The target is the lactose-specific EIIA component of the PTS system from Bacillota.

Target sequence: MDTYPDMVSFSILKNARQAKDLAYKALKKAKDGELEEARRLLSISDAACSAAQQAETELLTFDMTGREHVREHSRDHLMSSILATELVHEMVEKYHSEND

Starting nanobody sequence: EVQLVESGGGLVKPGGSLRLSCAASGFTFSFVRMAWFRQAPGKEREFVSAIRWGGSTKYVDSVKGRFTISRDNAKNSLYLQMNSLRAEDTAVYYCAAMFRNSWSEDDVDYWGQGTLVTVSS

Here is the predicted structure of the unmutated complex.
């Protein structure tokens, strides 16, 4: 982990994990009827996703010939976390709609 | 490096239709929330419509039923079908890429250059 692209890739993975963990916590709060807290946690999850996506966009600018697996690994985890966060956003909106 | 390029603007009479397109590059399009904003002469830029990767959409009330946002992830493209156009729809329309789930222009990560839509007799 001595090169800058490796540090960027690690940053992607760290932020992606945080986003996923926060999304799961937000879903639990929404299920308990704590919609304001669920939205607050999702806002923090969104910030982690944003940081990871900015880092992934930066990673695309490097020549990763022979190390494509590093880029693909971090992108796969980011995509998983984006999916989780998007699904939780949809679920929280559904809980809000049902309470109206 | 990141580019959002709008097209499809033009002059149209009230009641007419236009389809705007936005070609995206330099980022992973598939899981980015995409949006259209517009800015009428002398006014602040306002949210028009957004679409998530899964196809869920949101619209400002003034365009509901008339405008349809869509995306083609295989073509890295965002679209806005605008029907039943009115004079108040006259604006520069901007493509926006949003990593956060937000409708605020302050949370837009990348902007296009804009395409002008003029609705006039």
């Amino acid at each position: 982990m001595d090169t800058y692209p490796d540090m960027v890739s690690f940053s992607i993975l760290k932020n992606a994990r945080q986003a996923k963990d926060l999304a799961y916590k937000a879903l639990k709060k929404a299920k308990d009827g704590e919609l304001e807290e669920a939205r607050r946690l999702l806002s923090i999850s969104d910030a982690a996703c944003s940081a990871a996506q900015q880092a992934e966009t930066e990673l695309l600018t490097f020549d990763m010939t022979g190390r494509e697996h590093v880029r693909e690994h971090s992108r796969d985890h980011l995509m998983s976390s984006i999916l989780a966060t998007e699904l939780v956003h949809e679920m929280v909106e559904k809980y809000h709609s049902e309470n109206d | 490096e990141v580019q959002l390029v709008e097209s499809g603007g033009g002059l149209v009479k009230p009641g007419g239709s236009l389809r705007l397109s936005c070609a995206a590059s330099g980022f992973t399009f598939s899981f980015v929330r995409m949006a259209w904003f517009r800015q009428a002469p002398g006014k602040e830029r306002e949210f028009v419509s957004a679409i998530r990767w899964g196809g869920s959409t949101k619209y400002v009330d003034s365009v509901k039923g008339r405008f349809t946002i869509s995306r083609d992830n295989a073509k890295n493209s965002l679209y806005l079908q605008m029907n039943s156009l009115r004079a108040e729809d006259t604006a520069v329309y901007y493509c926006a890429a949003m990593f956060r789930n937000s409708w605020s222009e302050d949370d837009v990560d990348y902007w296009g250059q804009g395409t002008l839509v003029t609705v006039s007799s």

All structures and effects on binding described here are computed predictions, and none has been measured.

Trial 1 combines F99T and N101K in the binder's CDR3, and predicted affinity decreases. In the starting design, Phe99 rests against the target's Ser50, Gln53 and Gln54, while Asn101 lies against the target's His89 and hydrogen-bonds to it. The variant cannot be placed reliably on the target, so its contacts are unknown, and this trial cannot divide the loss between the mutations.

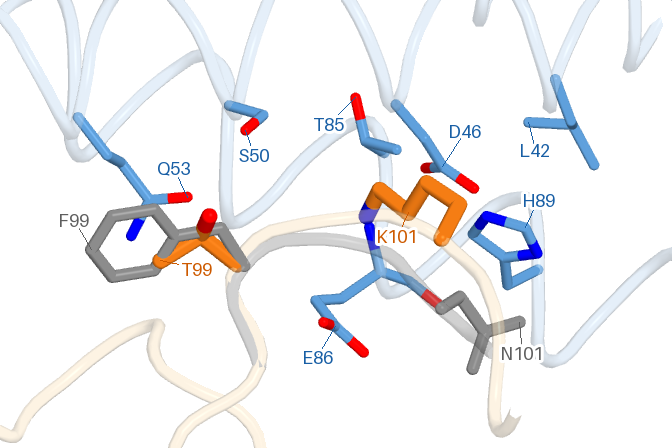
F99T and N101K are overlaid on the earlier pose near target Ser50, Gln53 and His89, with old side chains gray, new ones orange and target residues blue. Only one of the repeated predictions is pictured each time, with dashes for its possible hydrogen bonds; the discussion ignores those that don't recur across predictions.

Trial 2, F31N in CDR1, is predicted to destabilize the complex. The binder's Phe31 covers the target's Met79 and Ile82, a hydrophobic patch on a helix. No dependable binding arrangement emerges with asparagine, probably because a small polar amide is a poor partner for these nonpolar side chains.

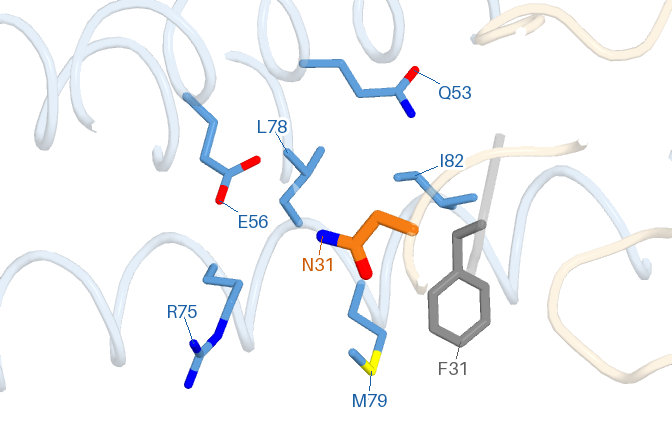
F31N is shown with target Leu78, Met79 and Ile82.

Trial 3 makes N101K alone, and the variant underperforms in silico. Asparagine has a hydrogen bond to the target's His89, whereas the lysine variant's position is uncertain. A positive charge may be unwelcome near the target's Arg39 and Arg40. This mutation is enough to produce a loss, which leaves the role of F99T in trial 1 open.

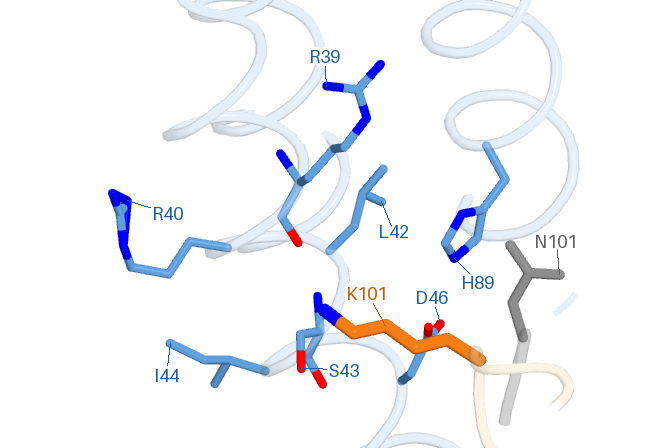
N101K is overlaid on the earlier pose near target Arg39, Arg40, Asp46 and His89.

Trial 4, N101S, leaves predicted affinity about the same. Serine still sits against the target's His89 but lacks the hydrogen bond that asparagine makes, suggesting that this bond contributes little. The starting sequence remains the best design so far.

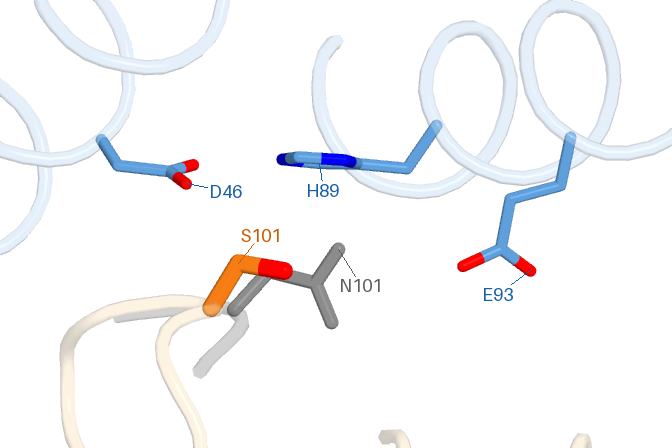
N101S appears beside target Asp46, His89 and Glu93.

Trial 5 introduces Y110A at the end of CDR3 and is predicted to be harmful. The binder's Tyr110 only grazes the target's Thr57, and the alanine variant has no well-defined placement. So slight a contact does not explain the loss.

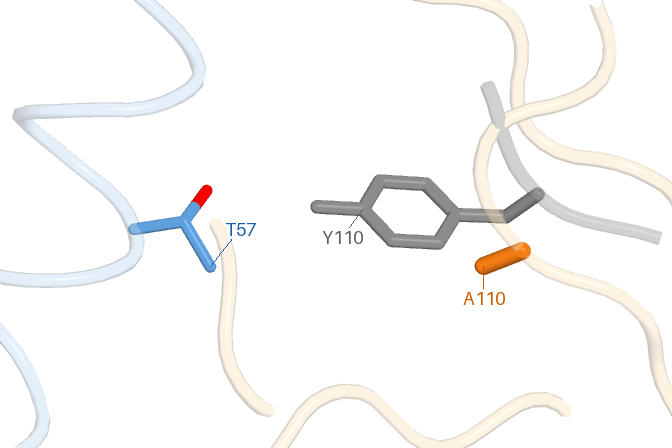
Y110A is shown with target Thr57.

Trial 6 makes N101Y, and predicted affinity increases. Where asparagine contacts only the target's His89, tyrosine lies against Glu86, His89 and Glu93, hydrogen-bonds to Glu90 and Glu93, and makes a backbone hydrogen bond with Asp46. Its longer, uncharged side chain with a polar tip seems to reach more of this acidic surface. The binder's Ser56 loses its hydrogen bond to the target's Glu90, but the net result is favorable and N101Y is carried forward.

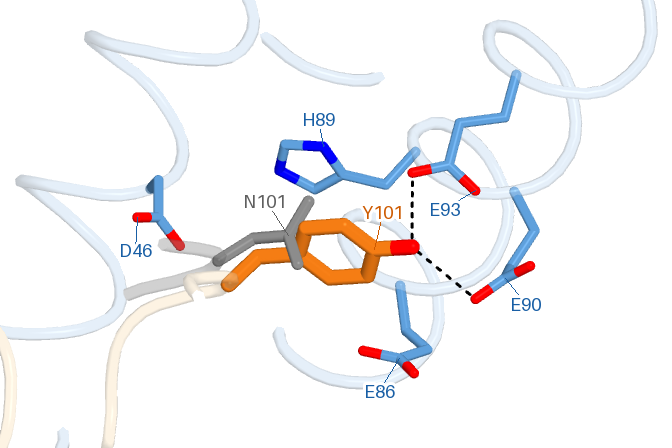
N101Y is shown among target Asp46, Glu86, His89, Glu90 and Glu93.

Trial 7, G26W in CDR1, is predicted to destabilize the complex severely. The binder's Gly26 sits at the edge of the interface, just brushing the target's Thr57 and Leu60, and the tryptophan variant finds no convincing fit. The bulky indole may crowd this edge or distort the loop, although the contacts establish neither.

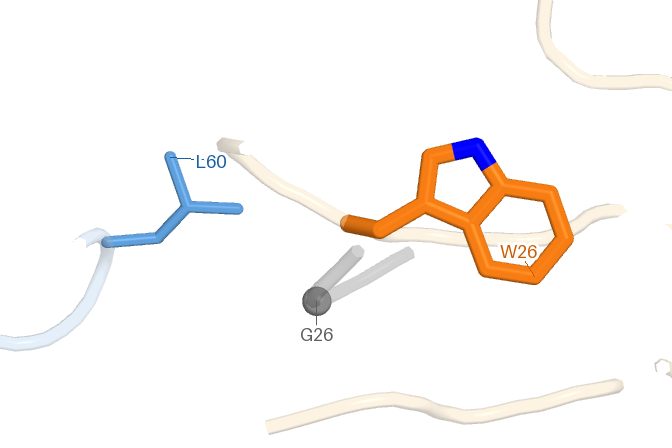
G26W is overlaid on the earlier pose beside target Leu60.

Trial 8 introduces R33H in CDR1, and predicted affinity decreases sharply. The binder's Arg33 forms a salt bridge with the target's Glu86, while the histidine variant yields no trustworthy contacts. Histidine is shorter and mostly uncharged at neutral pH, so it probably supplies neither the reach nor the charge for that pairing.

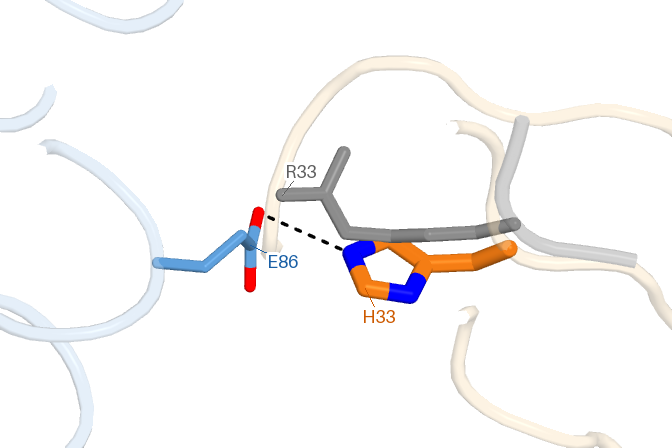
R33H appears with target Glu86.

Trial 9 pairs V32L in CDR1 with F99T in CDR3 and underperforms by a wide margin in silico. Beforehand, Val32 makes marginal contact with the target's Gln53, and Phe99 lies across the target's Ser50, Gln53 and Gln54. Afterward, the binder's orientation is unresolved. Threonine may cover too little of that helix, or leucine may crowd CDR1, but neither mutation is tested alone.

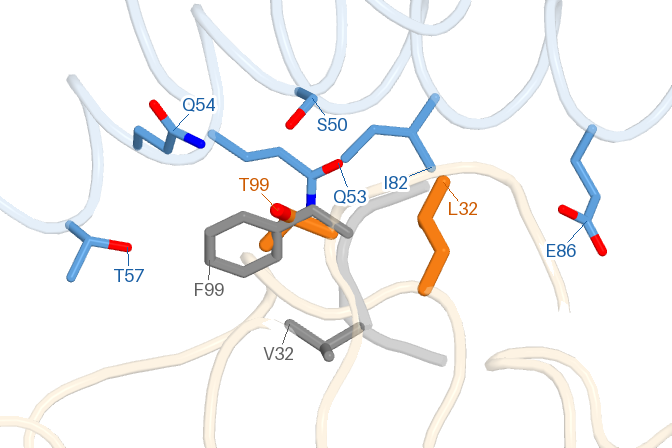
V32L and F99T are overlaid on the earlier pose near target Ser50, Gln53, Gln54 and Ile82.

Trial 10 combines F27L and F31L in CDR1, and the pair is predicted to stabilize the complex. Leu27 skims the target's Thr57 and Leu60, just as phenylalanine does. Leu31 keeps the backbone hydrogen bond to the target's Gln53 and the packing against Leu78, Met79 and Ile82, though it no longer leans on Arg75 in this variant. Unlike the asparagine of trial 2, leucine preserves the hydrophobic character of position 31. The contacts show no clear source for the gain, and neither mutation can be credited separately. Both join N101Y in the best design so far.

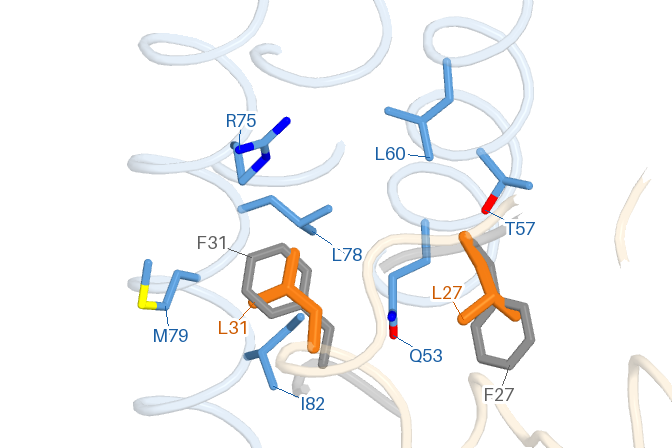
F27L and F31L are shown with target Thr57, Leu60, Leu78, Met79 and Ile82.

Trial 11, W53V in CDR2, outperforms the best design so far in silico. Valine meets the same target residues as tryptophan, Met79, Ile82 and Leu83, and adds a backbone hydrogen bond to Glu86. Elsewhere in the binder, the Gly54 backbone also bonds to target Glu86, Ser56 regains its hydrogen bond to target Glu90 as Tyr101 loses its own, and Leu31 gains contact with target Glu56. The smaller side chain plausibly lets the loop settle closer while still covering the hydrophobic patch. W53V is kept.

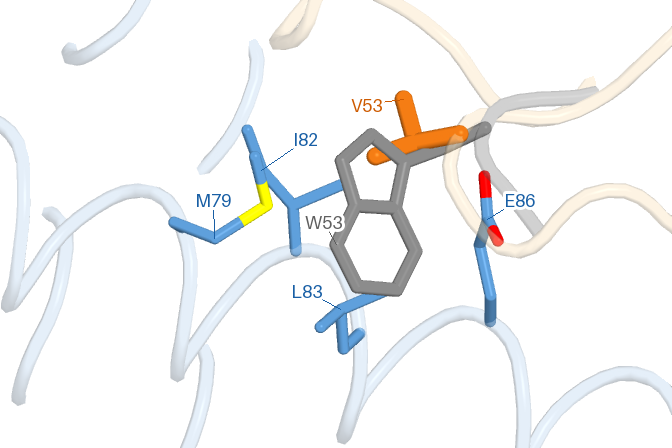
W53V is shown beside target Met79, Ile82, Leu83 and Glu86.

Trial 12, Y110N, is predicted to be harmless but brings no gain and is not kept. The faint contact with the target's Thr57 disappears, as does the salt bridge from the binder's Arg52 to the target's Glu90. An aromatic ring thus seems unnecessary here. The contrast with alanine in trial 5 could reflect either asparagine's polarity or the mutations adopted since.

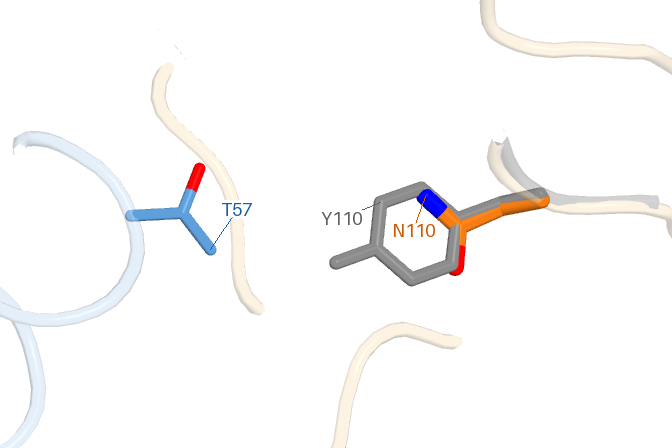
Y110N appears with target Thr57.

Trial 13 combines G54R in CDR2 with Y110T in CDR3, and predicted affinity is essentially unchanged. Arg54 retains the backbone hydrogen bond to the target's Glu86, rests against Glu86 and Leu87, and forms a salt bridge with Glu90. Meanwhile, the binder's Arg52 loses its own bridge to that glutamate, Val53 comes away from target Leu83, and Thr110 has no lasting contact in place of tyrosine's light touch on target Thr57. One arginine may simply be replacing another. Neither mutation is carried forward.

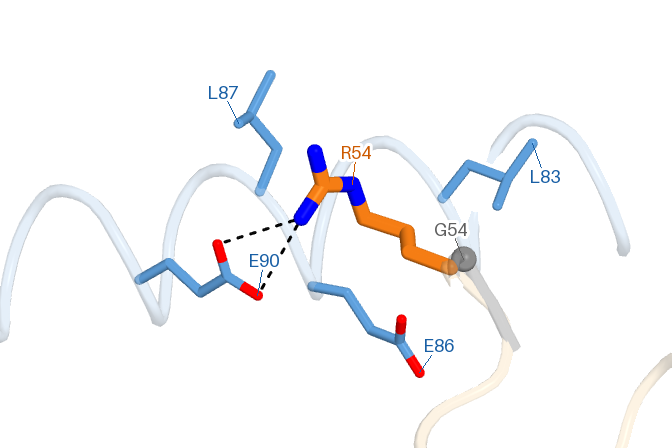
G54R is shown with target Leu83, Glu86, Leu87 and Glu90.

Trial 14, G26Y, performs on a par with the best design so far in silico and is set aside. Like glycine, tyrosine only brushes the target's Thr57 and Leu60. The binder's Tyr101 gains packing against target Glu90, while Arg33 loses packing against target Glu86. Position 26 can therefore hold a large ring, and the loss in trial 7 may be specific to tryptophan or to that earlier design.

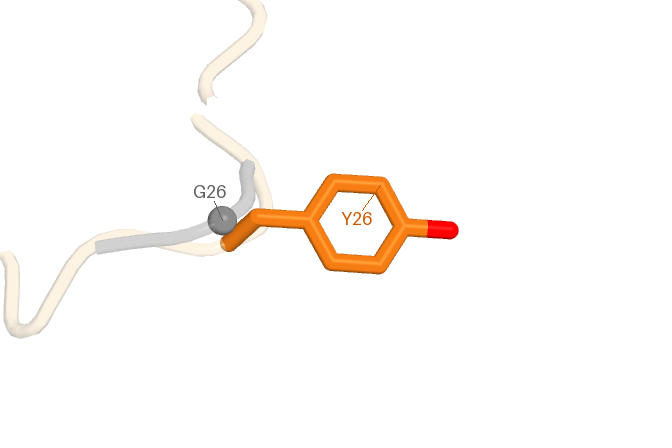
G26Y is shown with no target residue close enough to be drawn.

Trial 15 makes Y101Q, and the predicted stability of the complex holds steady. Glutamine keeps the backbone hydrogen bond to the target's Asp46 and the contacts with Glu86 and His89, adding packing against Asp46 and hydrogen bonds to the side chain and backbone of Thr85. The binder's Arg100 also gains contact with target Ser50. Reach and uncharged polarity appear to matter more at position 101 than aromaticity. With no advantage to glutamine, tyrosine stays.

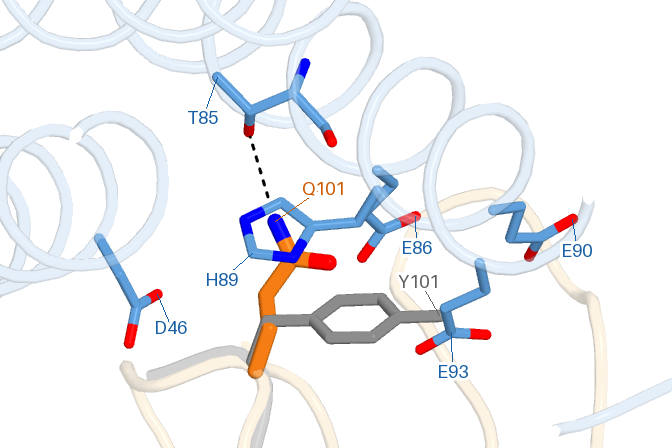
Y101Q appears among target Asp46, Thr85, Glu86 and His89.

Trial 16, F99L, is predicted to be neither helpful nor harmful. Leucine covers the target's Ser50, Gln53 and Gln54 as phenylalanine does, suggesting that a sizable aliphatic side chain suffices. The binder's Arg52 and Tyr101 gain packing against target Glu90, and Tyr101 hydrogen-bonds to target Glu93. In exchange, the binder's Arg33 loses packing against target Glu86, and target Asp46 loses its salt bridge with Arg100 and its backbone hydrogen bond with Tyr101. These shifts may cancel out, and Phe99 is retained.

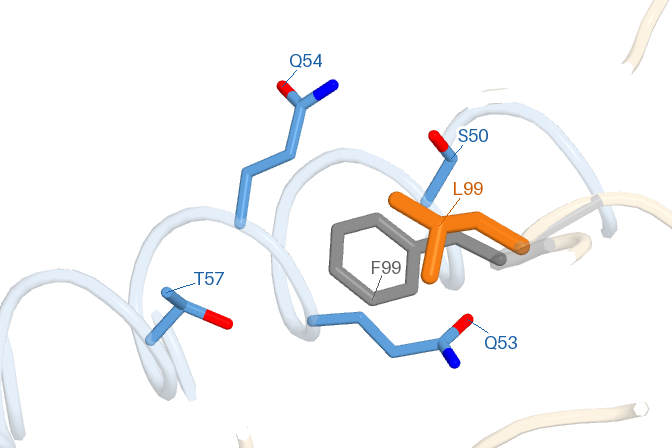
F99L is shown against target Ser50, Gln53, Gln54 and Thr57.

Trial 17 introduces L27R in CDR1 and is predicted to be very harmful. The binder's Leu27 has only glancing contact with the target's Thr57 and Leu60, and the arginine variant cannot be positioned with any certainty. Those contacts hardly account for so large an effect. Since both phenylalanine and leucine are accepted here, a hydrophobic side chain may support the loop's shape, and a positive charge could also be repelled by the target's nearby Arg71 and Arg75.

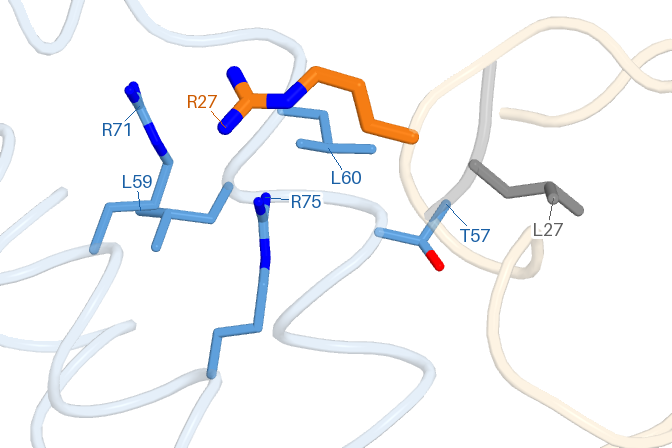
L27R is overlaid on the earlier pose near target Thr57, Leu60, Arg71 and Arg75.

Trial 18, R52Q in CDR2, has little effect on predicted affinity and is not adopted. Glutamine stays against the target's Glu86 but gives up the salt bridge with Glu90. The binder's Tyr101 gains packing against target Glu90, Arg33 loses packing against target Glu86, and the Arg100 salt bridge and Tyr101 backbone hydrogen bond to target Asp46 both lapse. As in trial 12, the Arg52 salt bridge appears dispensable.

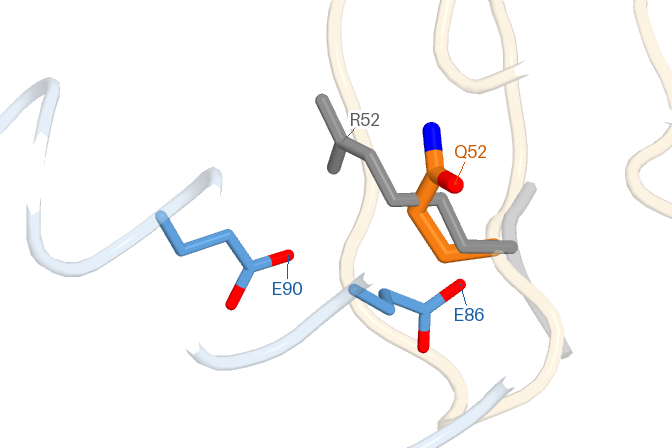
R52Q appears beside target Glu86 and Glu90.

The best design overall is the variant from trial 11, carrying F27L, F31L, W53V and N101Y. It far outperforms the starting design in silico, and its interface is predicted with confidence.

Final nanobody sequence: EVQLVESGGGLVKPGGSLRLSCAASGLTFSLVRMAWFRQAPGKEREFVSAIRVGGSTKYVDSVKGRFTISRDNAKNSLYLQMNSLRAEDTAVYYCAAMFRYSWSEDDVDYWGQGTLVTVSS

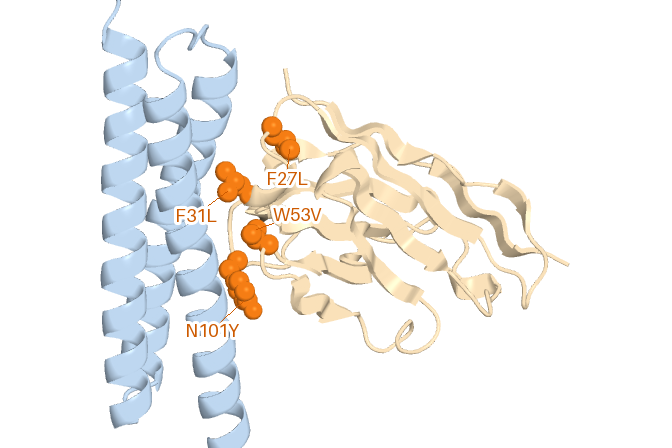
The whole final complex is shown with the target pale blue, the binder pale orange and the side chains that differ from the start as orange spheres.

Against this target, the predictions favor a binder that covers the hydrophobic patch of Leu78, Met79, Ile82 and Leu83 with moderately sized nonpolar side chains. The binder's Leu31 and Val53 fill that role, with valine preferred over tryptophan at 53. Binder position 99 takes phenylalanine or leucine against the target's Ser50, Gln53 and Gln54, and position 27 appears best kept hydrophobic despite its scant contact. Next to it, Thr28 hydrogen-bonds to the target's Glu56 and Arg75, though no trial tests its importance.

Around the target's acidic Glu86, the predictions favor arginine at binder position 33 and a CDR2 backbone close enough to form hydrogen bonds. Position 101 does best with a long, uncharged polar residue, tyrosine or glutamine, spanning the target's Asp46, Glu86 and His89. Extra positive charge is not automatically rewarded: glutamine matches arginine at binder position 52, and the variant with Arg54 shows no predicted gain.

The binder substitutions that the predictions disfavor are asparagine at 31, histidine at 33, arginine at 27, lysine at 101, tryptophan at 26, alanine at 110, and the combination of V32L with F99T. Positions 26, 27 and 110 scarcely reach the target, so even the rim of this interface calls for care.